# A nanobody against an Amycolatopsis hydrolase

The surface covered by this nanobody spans helices, a strand and loops, with nonpolar side chains lying among charged ones. It belongs to an alpha/beta superfamily hydrolase from Amycolatopsis methanolica, and the sequence used may be just one domain. Nothing was tested in the lab: all structures and effects on binding were predictions.

Target: MRLTLDGTPIDYQERGDGPPLLLLPGGAGHADIFDGLAAHLADHYRVAAMSSRLVSARQNGDQHPRVYAEDALGLIDALFDEPPAVFGFSAGAITTLDLLARHPERVRLAVVHEPPVAWTKRRG

Starting nanobody: QVQLQESGGGLVQAGGSLRLSCAASGNIPSDEIMGWYRQAPGKEREFVAAIVTEIVTAYADSVKGRFTISRDNAKNTVYLQMNSLKPEDTAVYYCASFYLGYWGQGTQVTVSS

Predicted structure:
Amino acid sequence: MRLTLDGTPIDYQERGDGPPLLLLPGGAGHADIFDGLAAHLADHYRVAAMSSRLVSARQNGDQHPRVYAEDALGLIDALFDEPPAVFGFSAGAITTLDLLARHPERVRLAVVHEPPVAWTKRRG
Amino acid sequence: QVQLQESGGGLVQAGGSLRLSCAASGNIPSDEIMGWYRQAPGKEREFVAAIVTEIVTAYADSVKGRFTISRDNAKNTVYLQMNSLKPEDTAVYYCASFYLGYWGQGTQVTVSS
């Protein structure tokens, strides 16, 4: 499934009914890494798994995690009538923390797993 | 060019407490994600805690309820209050700046049984 946010395509998968749940992927950016997890959670939740804009839009270069957080907000607004629970894995954990810092009212609860230090690169 | 300097590590008995500090040599934006990782001998570095702003925090499951991350923007410093320490908390603890990508040199924490 695909949503266009300010001219940028964002791919997502949606399953199940119930309380809203958003899954945010790691650095590879593909929602399909959640296929097994989403199938199990769909018995109890309305699950959305987002692909990053790096995948959906074939965008080049690093993006600030705030860009991915704005994509997630657009998806939340399009799909859900209430704030979802959010699970962020790896790079998705960083996106989740950015969402909480700037839009705490848009997230019912958050789980972060293995947030990386971004790319571990230093500019000197 | 930010340098991160950890302090406050040491030897402590199980059940005890330590407070780690991470002083930054340059300005850290208030919306920068700061945090702590740890690495035990023979293991991979693992996430411990993160803070963005002064309010939004996250913790690894193994430390929830025992550790508290905080930041003092006036002192340009991040803290990790570690309570109810266990031998499995023994590790080198690293401070990190997530968006900027800086790491500290680490401080050793050793918890004796």

Residues are numbered sequentially along each chain, without an antibody numbering scheme. A script chose replacements in the nanobody, and each trial was compared with the reference, the best design up to that point. The first reference was the starting design, which the model could not place reliably on the target.

Trial 1. V52F in CDR2, with S97Y and Y102W in CDR3, was predicted to be damaging. All three added aromatic bulk, but neither this variant nor the reference had a dependable pose, so contacts could not explain the decline.

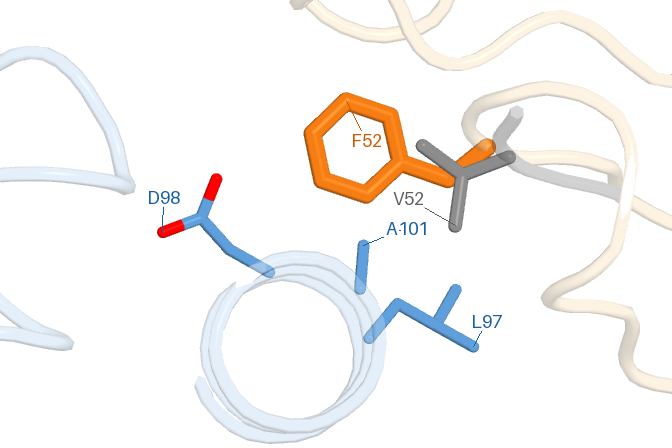
V52F near target L97, D98 and A101, with the old side chain gray, the new one orange and target residues blue. Dashes in these pictures mark polar contacts in a single prediction; the text goes by what most predictions agree on, which may be fewer bonds.

Trial 2. I55L and V56A in CDR2, together with Y99V in CDR3, were predicted to be highly advantageous. A credible pose emerged, with nanobody L55 against target P104, A56 against target L100 and A101, and V99 against target P65. Smaller side chains at 56 and 99 may have let the loops approach these helical residues, though no replacement could be credited alone. This became the reference.

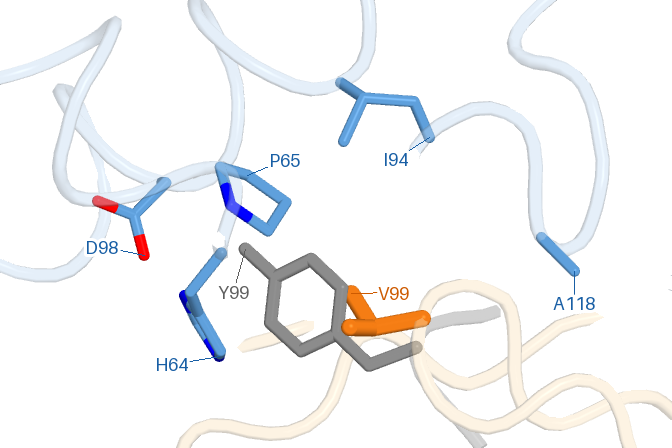
Y99V with target H64, P65, I94, D98 and A118.

Trial 3. The CDR3 pair F98L and L100E was predicted to be advantageous. Like the phenylalanine, leucine 98 packed against target I94 and P115 and made a backbone hydrogen bond with A118, although it gave up V117. Nanobody L100 had made no lasting contact, whereas the glutamate formed a salt bridge with target K121. That charge pairing was a plausible source of the gain, and both replacements entered the reference.

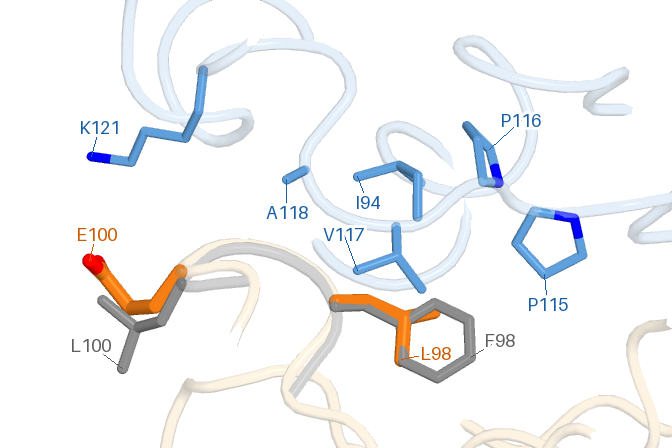
F98L and L100E with target I94, P115, V117, A118 and K121.

Trial 4. V52Y and A56F, both in CDR2, were predicted to be severely damaging. The valine had rested on target L97 and A101, and the alanine on target L100 and A101. With aromatic rings in their place, no reliable pose remained, suggesting little spare room against this helix.

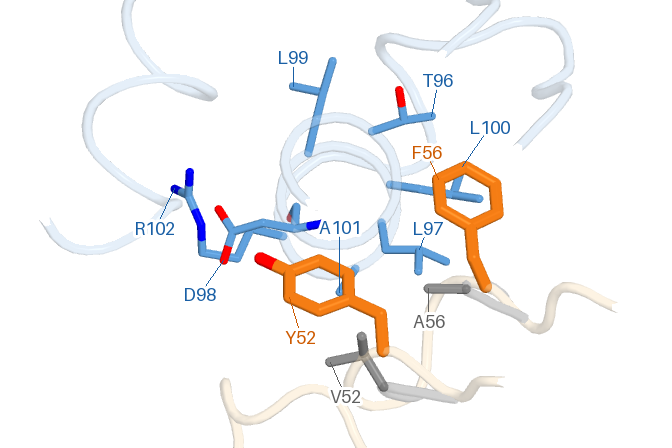
V52Y and A56F laid onto the reference pose, near target L97, L100 and A101.

Trial 5. Combining D31W and I33M in CDR1 with L98Y in CDR3 was predicted to be very damaging. Nanobody D31 had formed a salt bridge with target R66, which tryptophan cannot do, while I33 and L98 had both leaned on target I94. The variant could not be placed with confidence; lost charge pairing and disturbed packing were both possible causes.

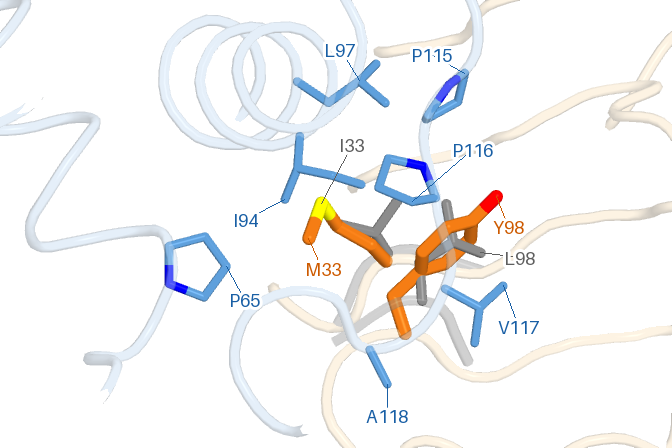
I33M and L98Y overlaid on the reference pose, beside target I94, L97 and P115.

Trial 6. I33L and T53L were also predicted to be strongly damaging. Nanobody I33 had packed against target I94 and L97, and T53 against A101. Leucine changed the branching at one position and added bulk at the other. The pose became uncertain, hinting that shape mattered beyond hydrophobicity.

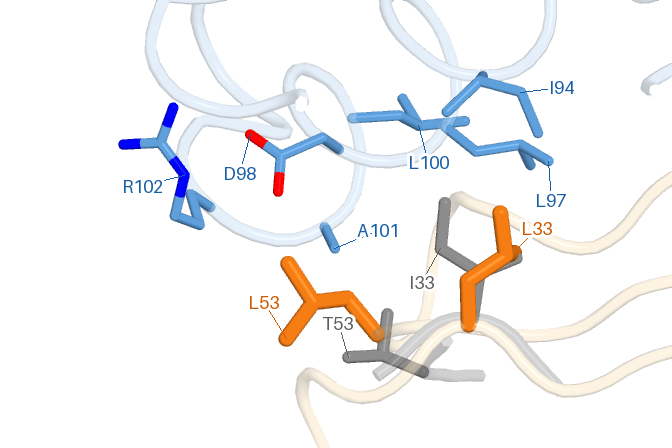
I33L and T53L set on the reference pose, near target I94, L97 and A101.

Trial 7. For D31W, A50M and A58I, the predicted effect was severely damaging. The nanobody again lost its acidic partner for target R66. Its A50 had only grazed target L97 and its A58 had sat on the strand residue V112, so larger side chains may have crowded those spots. No trustworthy pose was found.

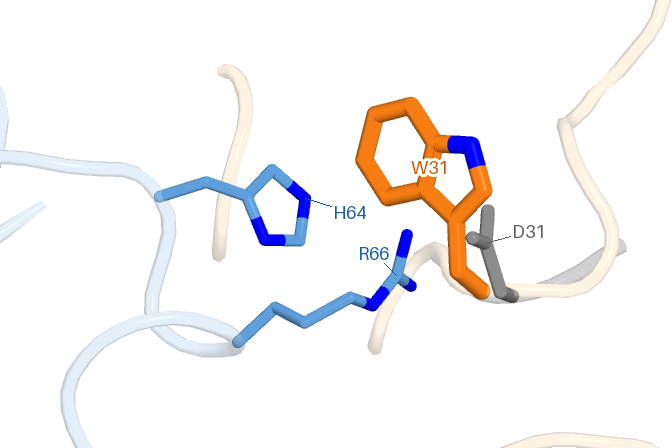
D31W laid onto the reference pose, beside target H64 and R66.

Trial 8. T53S, A56I and V99Y together were predicted to be highly damaging. Serine 53 only brushed target A101, where threonine had packed, and isoleucine 56 kept target L100 but lost A101. Tyrosine 99 reached target H64 as well as P65. Meanwhile, nanobody L55 and A58 parted from target P104 and V112, so a loosened CDR2 seemed to outweigh the added contact.

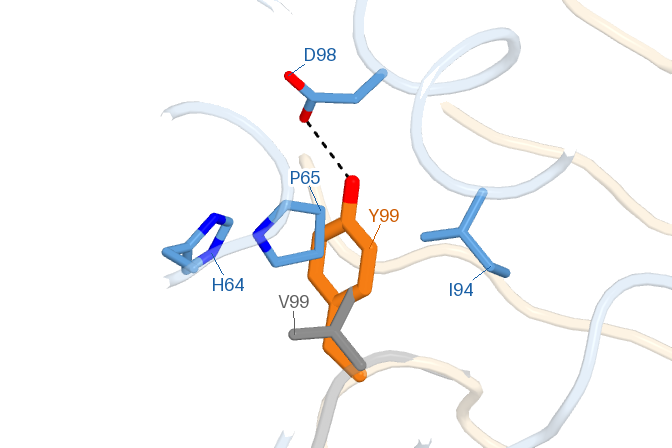
V99Y with target H64, P65, I94 and D98.

Trial 9. I33T, A50M and T57G were predicted to be very damaging, and left no convincing pose. All three original residues had met target L97, with I33 packing there and on I94 while the others touched lightly. A smaller, more polar residue at 33 may have weakened this packing, though the accompanying replacements could also have been responsible.

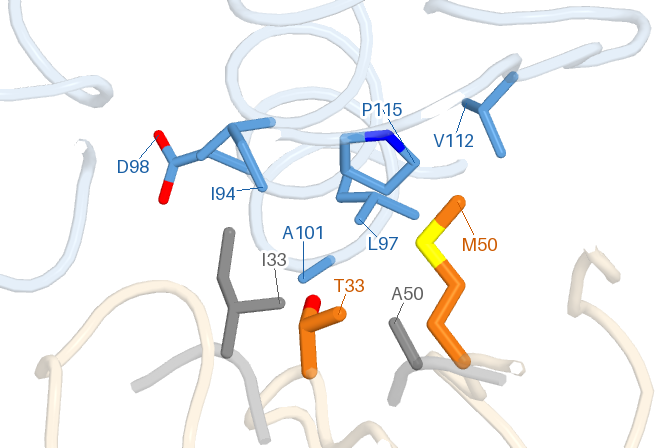
I33T and A50M with target I94, L97 and V112.

Trial 10. Though chemically modest, L55I and V99I were predicted to be strongly damaging. Isoleucine 99 still met target P65, but isoleucine 55 lost the leucine's hold on P104. The pose shifted, taking nanobody T53 and A56 off target A101, and A58 off V112. Branching next to the backbone may have suited position 55 poorly, but that replacement was not tested alone.

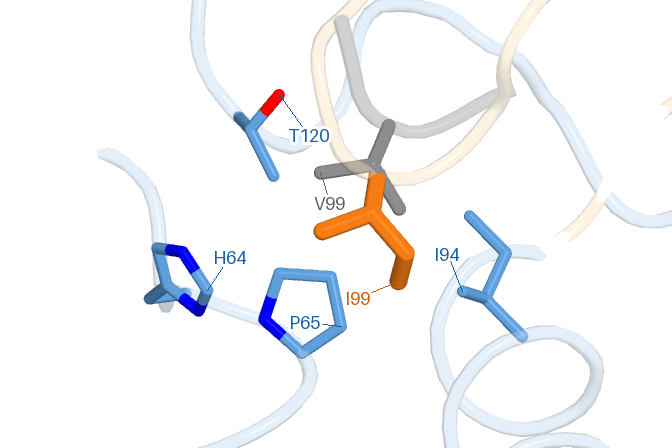
V99I with target H64, P65, I94 and T120.

Trial 11. A56V, L98F and V99Y restored three starting residues and were predicted to be severely damaging. The reference had used these positions to touch target L100 and A101, I94 and P115, and P65, respectively; the variant had no reliable pose. Since F98 had been present in the successful design of trial 2, bulk at 56 or 99 was the likelier problem.

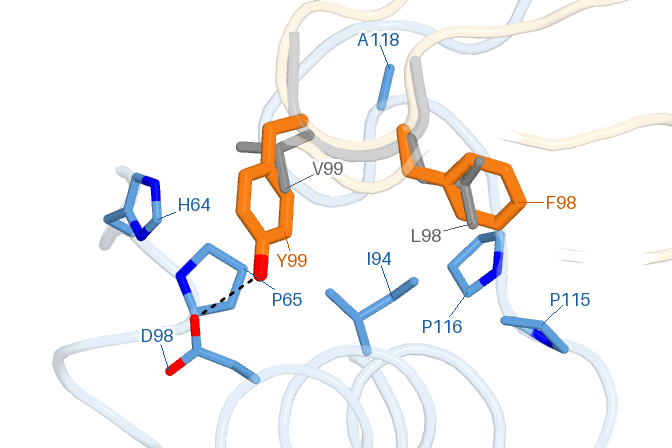
L98F and V99Y with target P65, I94, P115 and A118.

Trial 12. The model predicted A50F, A58H and E100N to be highly damaging. Rings replaced the small side chains facing target L97 and V112, and neutral asparagine could not continue the salt bridge with target K121. Crowding, the missing charge or both may have left the pose unresolved.

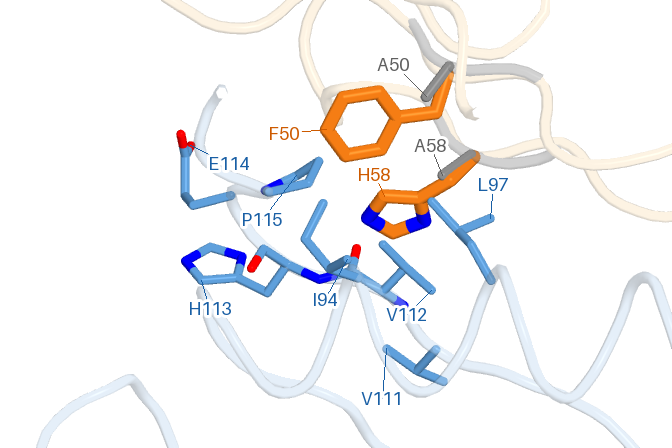
A50F and A58H overlaid on the reference pose, near target L97, V112 and P115.

Trial 13. V52M, T53L and T57W, all in CDR2, were predicted to be very damaging. Each enlarged a residue that had lain against or close to target L97 or A101. No dependable placement survived, consistent with a helix face that favored compact partners.

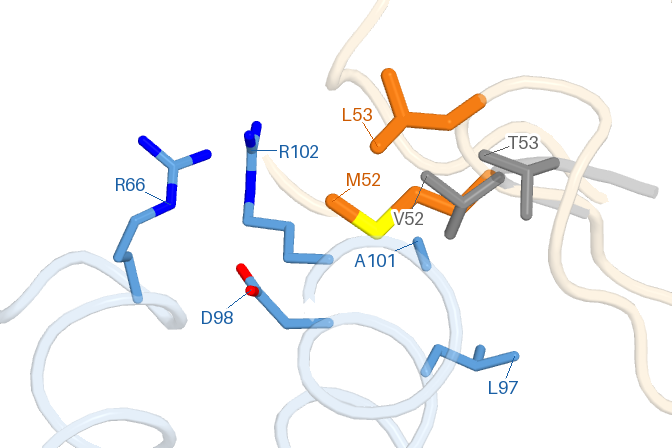
V52M and T53L with target L97, D98 and A101.

Trial 14. With I33V, V99A and G101S, the prediction was again strongly damaging. The first two trimmed side chains that had covered target I94, L97 and P65, while the third replaced a glycine skimming target V117 and A118. The pose was no longer credible, so shrinking side chains may have had its limits too.

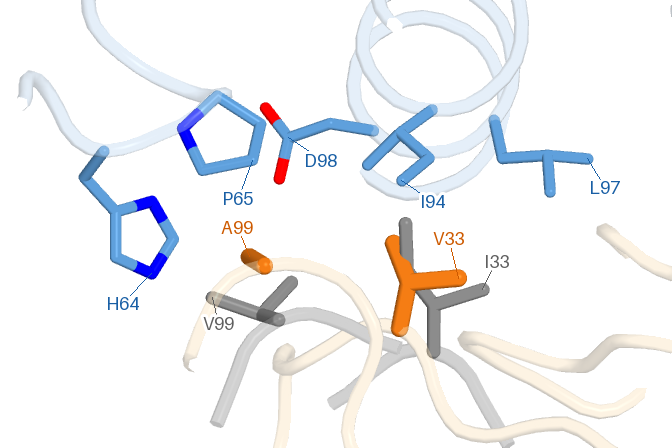
I33V and V99A with target P65, I94 and L97.

Trial 15. T53V, A58G and L98I were predicted to be severely damaging. They removed a hydroxyl beside target A101, took away the methyl that had touched V112, and reshaped the side chain on I94 and P115. Without a reliable new pose, these subtle effects could not be separated.

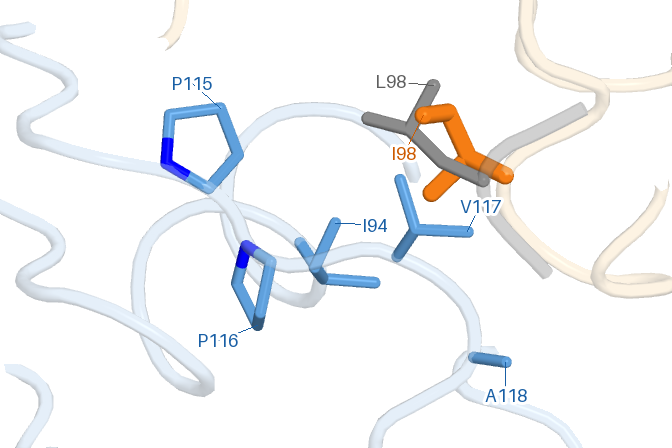
L98I set on the reference pose, with target I94, P115 and A118.

Trial 16. I33Q, T53G and G101R were predicted to be highly damaging, with no clear pose. Glutamine brought a polar amide to target I94 and L97, and glycine left no side chain for target A101. Arginine may also have been too large for the glycine's place by target V117 and A118, or repelled by K121.

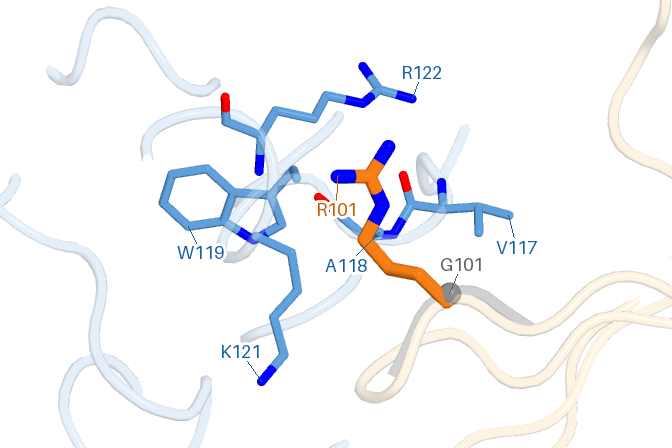
G101R laid onto the reference pose, near target V117, A118, K121 and R122.

Trial 17. The CDR3 replacements L98I, E100Q and G101V were predicted to be very damaging. Isoleucine 98 kept target I94 and picked up V117, but lost P115 and the backbone hydrogen bond with A118. Glutamine 100 found no steady partner, ending the salt bridge with target K121. Valine 101 moved from the glycine's light touch on V117 and A118 to pack on target T120, and nanobody V99 gained target H64. The new packing apparently could not offset the lost interactions.

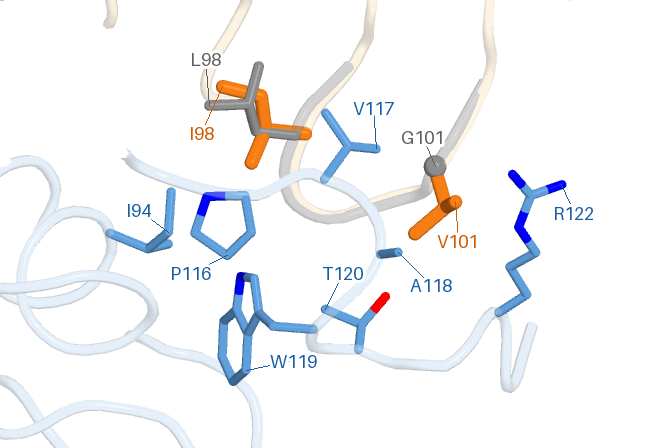
L98I and G101V with target I94, V117, A118 and T120.

The best design overall came from trial 3 and carried I55L, V56A, F98L, Y99V and L100E. It had a confidently modelled interface and was predicted to be far better than the start.

Final nanobody: QVQLQESGGGLVQAGGSLRLSCAASGNIPSDEIMGWYRQAPGKEREFVAAIVTELATAYADSVKGRFTISRDNAKNTVYLQMNSLKPEDTAVYYCASLVEGYWGQGTQVTVSS

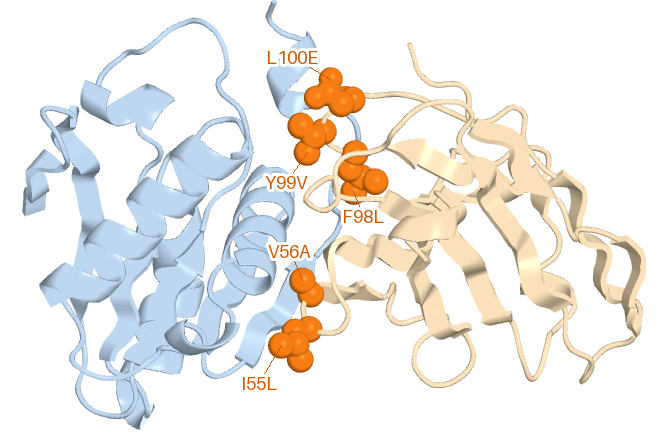
The final complex, with the target pale blue, the nanobody pale orange and side chains that differ from the start as orange spheres.

Against this target, the predictions favor closely fitted, mostly aliphatic packing. On the helical surface, that meant nanobody I33 against target I94 and L97, compact V52, T53 and A56 around target A101, L55 against P104 and V99 against P65. A small A58 met the target strand at V112.

Along the target's loop, the favored design had nanobody L98 on P115, also reaching I94 and bonding backbone to backbone with A118. The framework contributed too: nanobody Y37 hydrogen-bonded to the backbone of target P115, F47 packed on that proline, and Y37 and W103 lay against target V117. Acidic side chains at nanobody positions 31 and 100 paired with target R66 and K121.

The predictions argue against adding bulk at nanobody positions 50, 52, 53, 56 and 58, reshaping I33 or L55, replacing G101, or neutralizing D31 or E100. Because every trial combined replacements, these preferences are inferences about individual positions.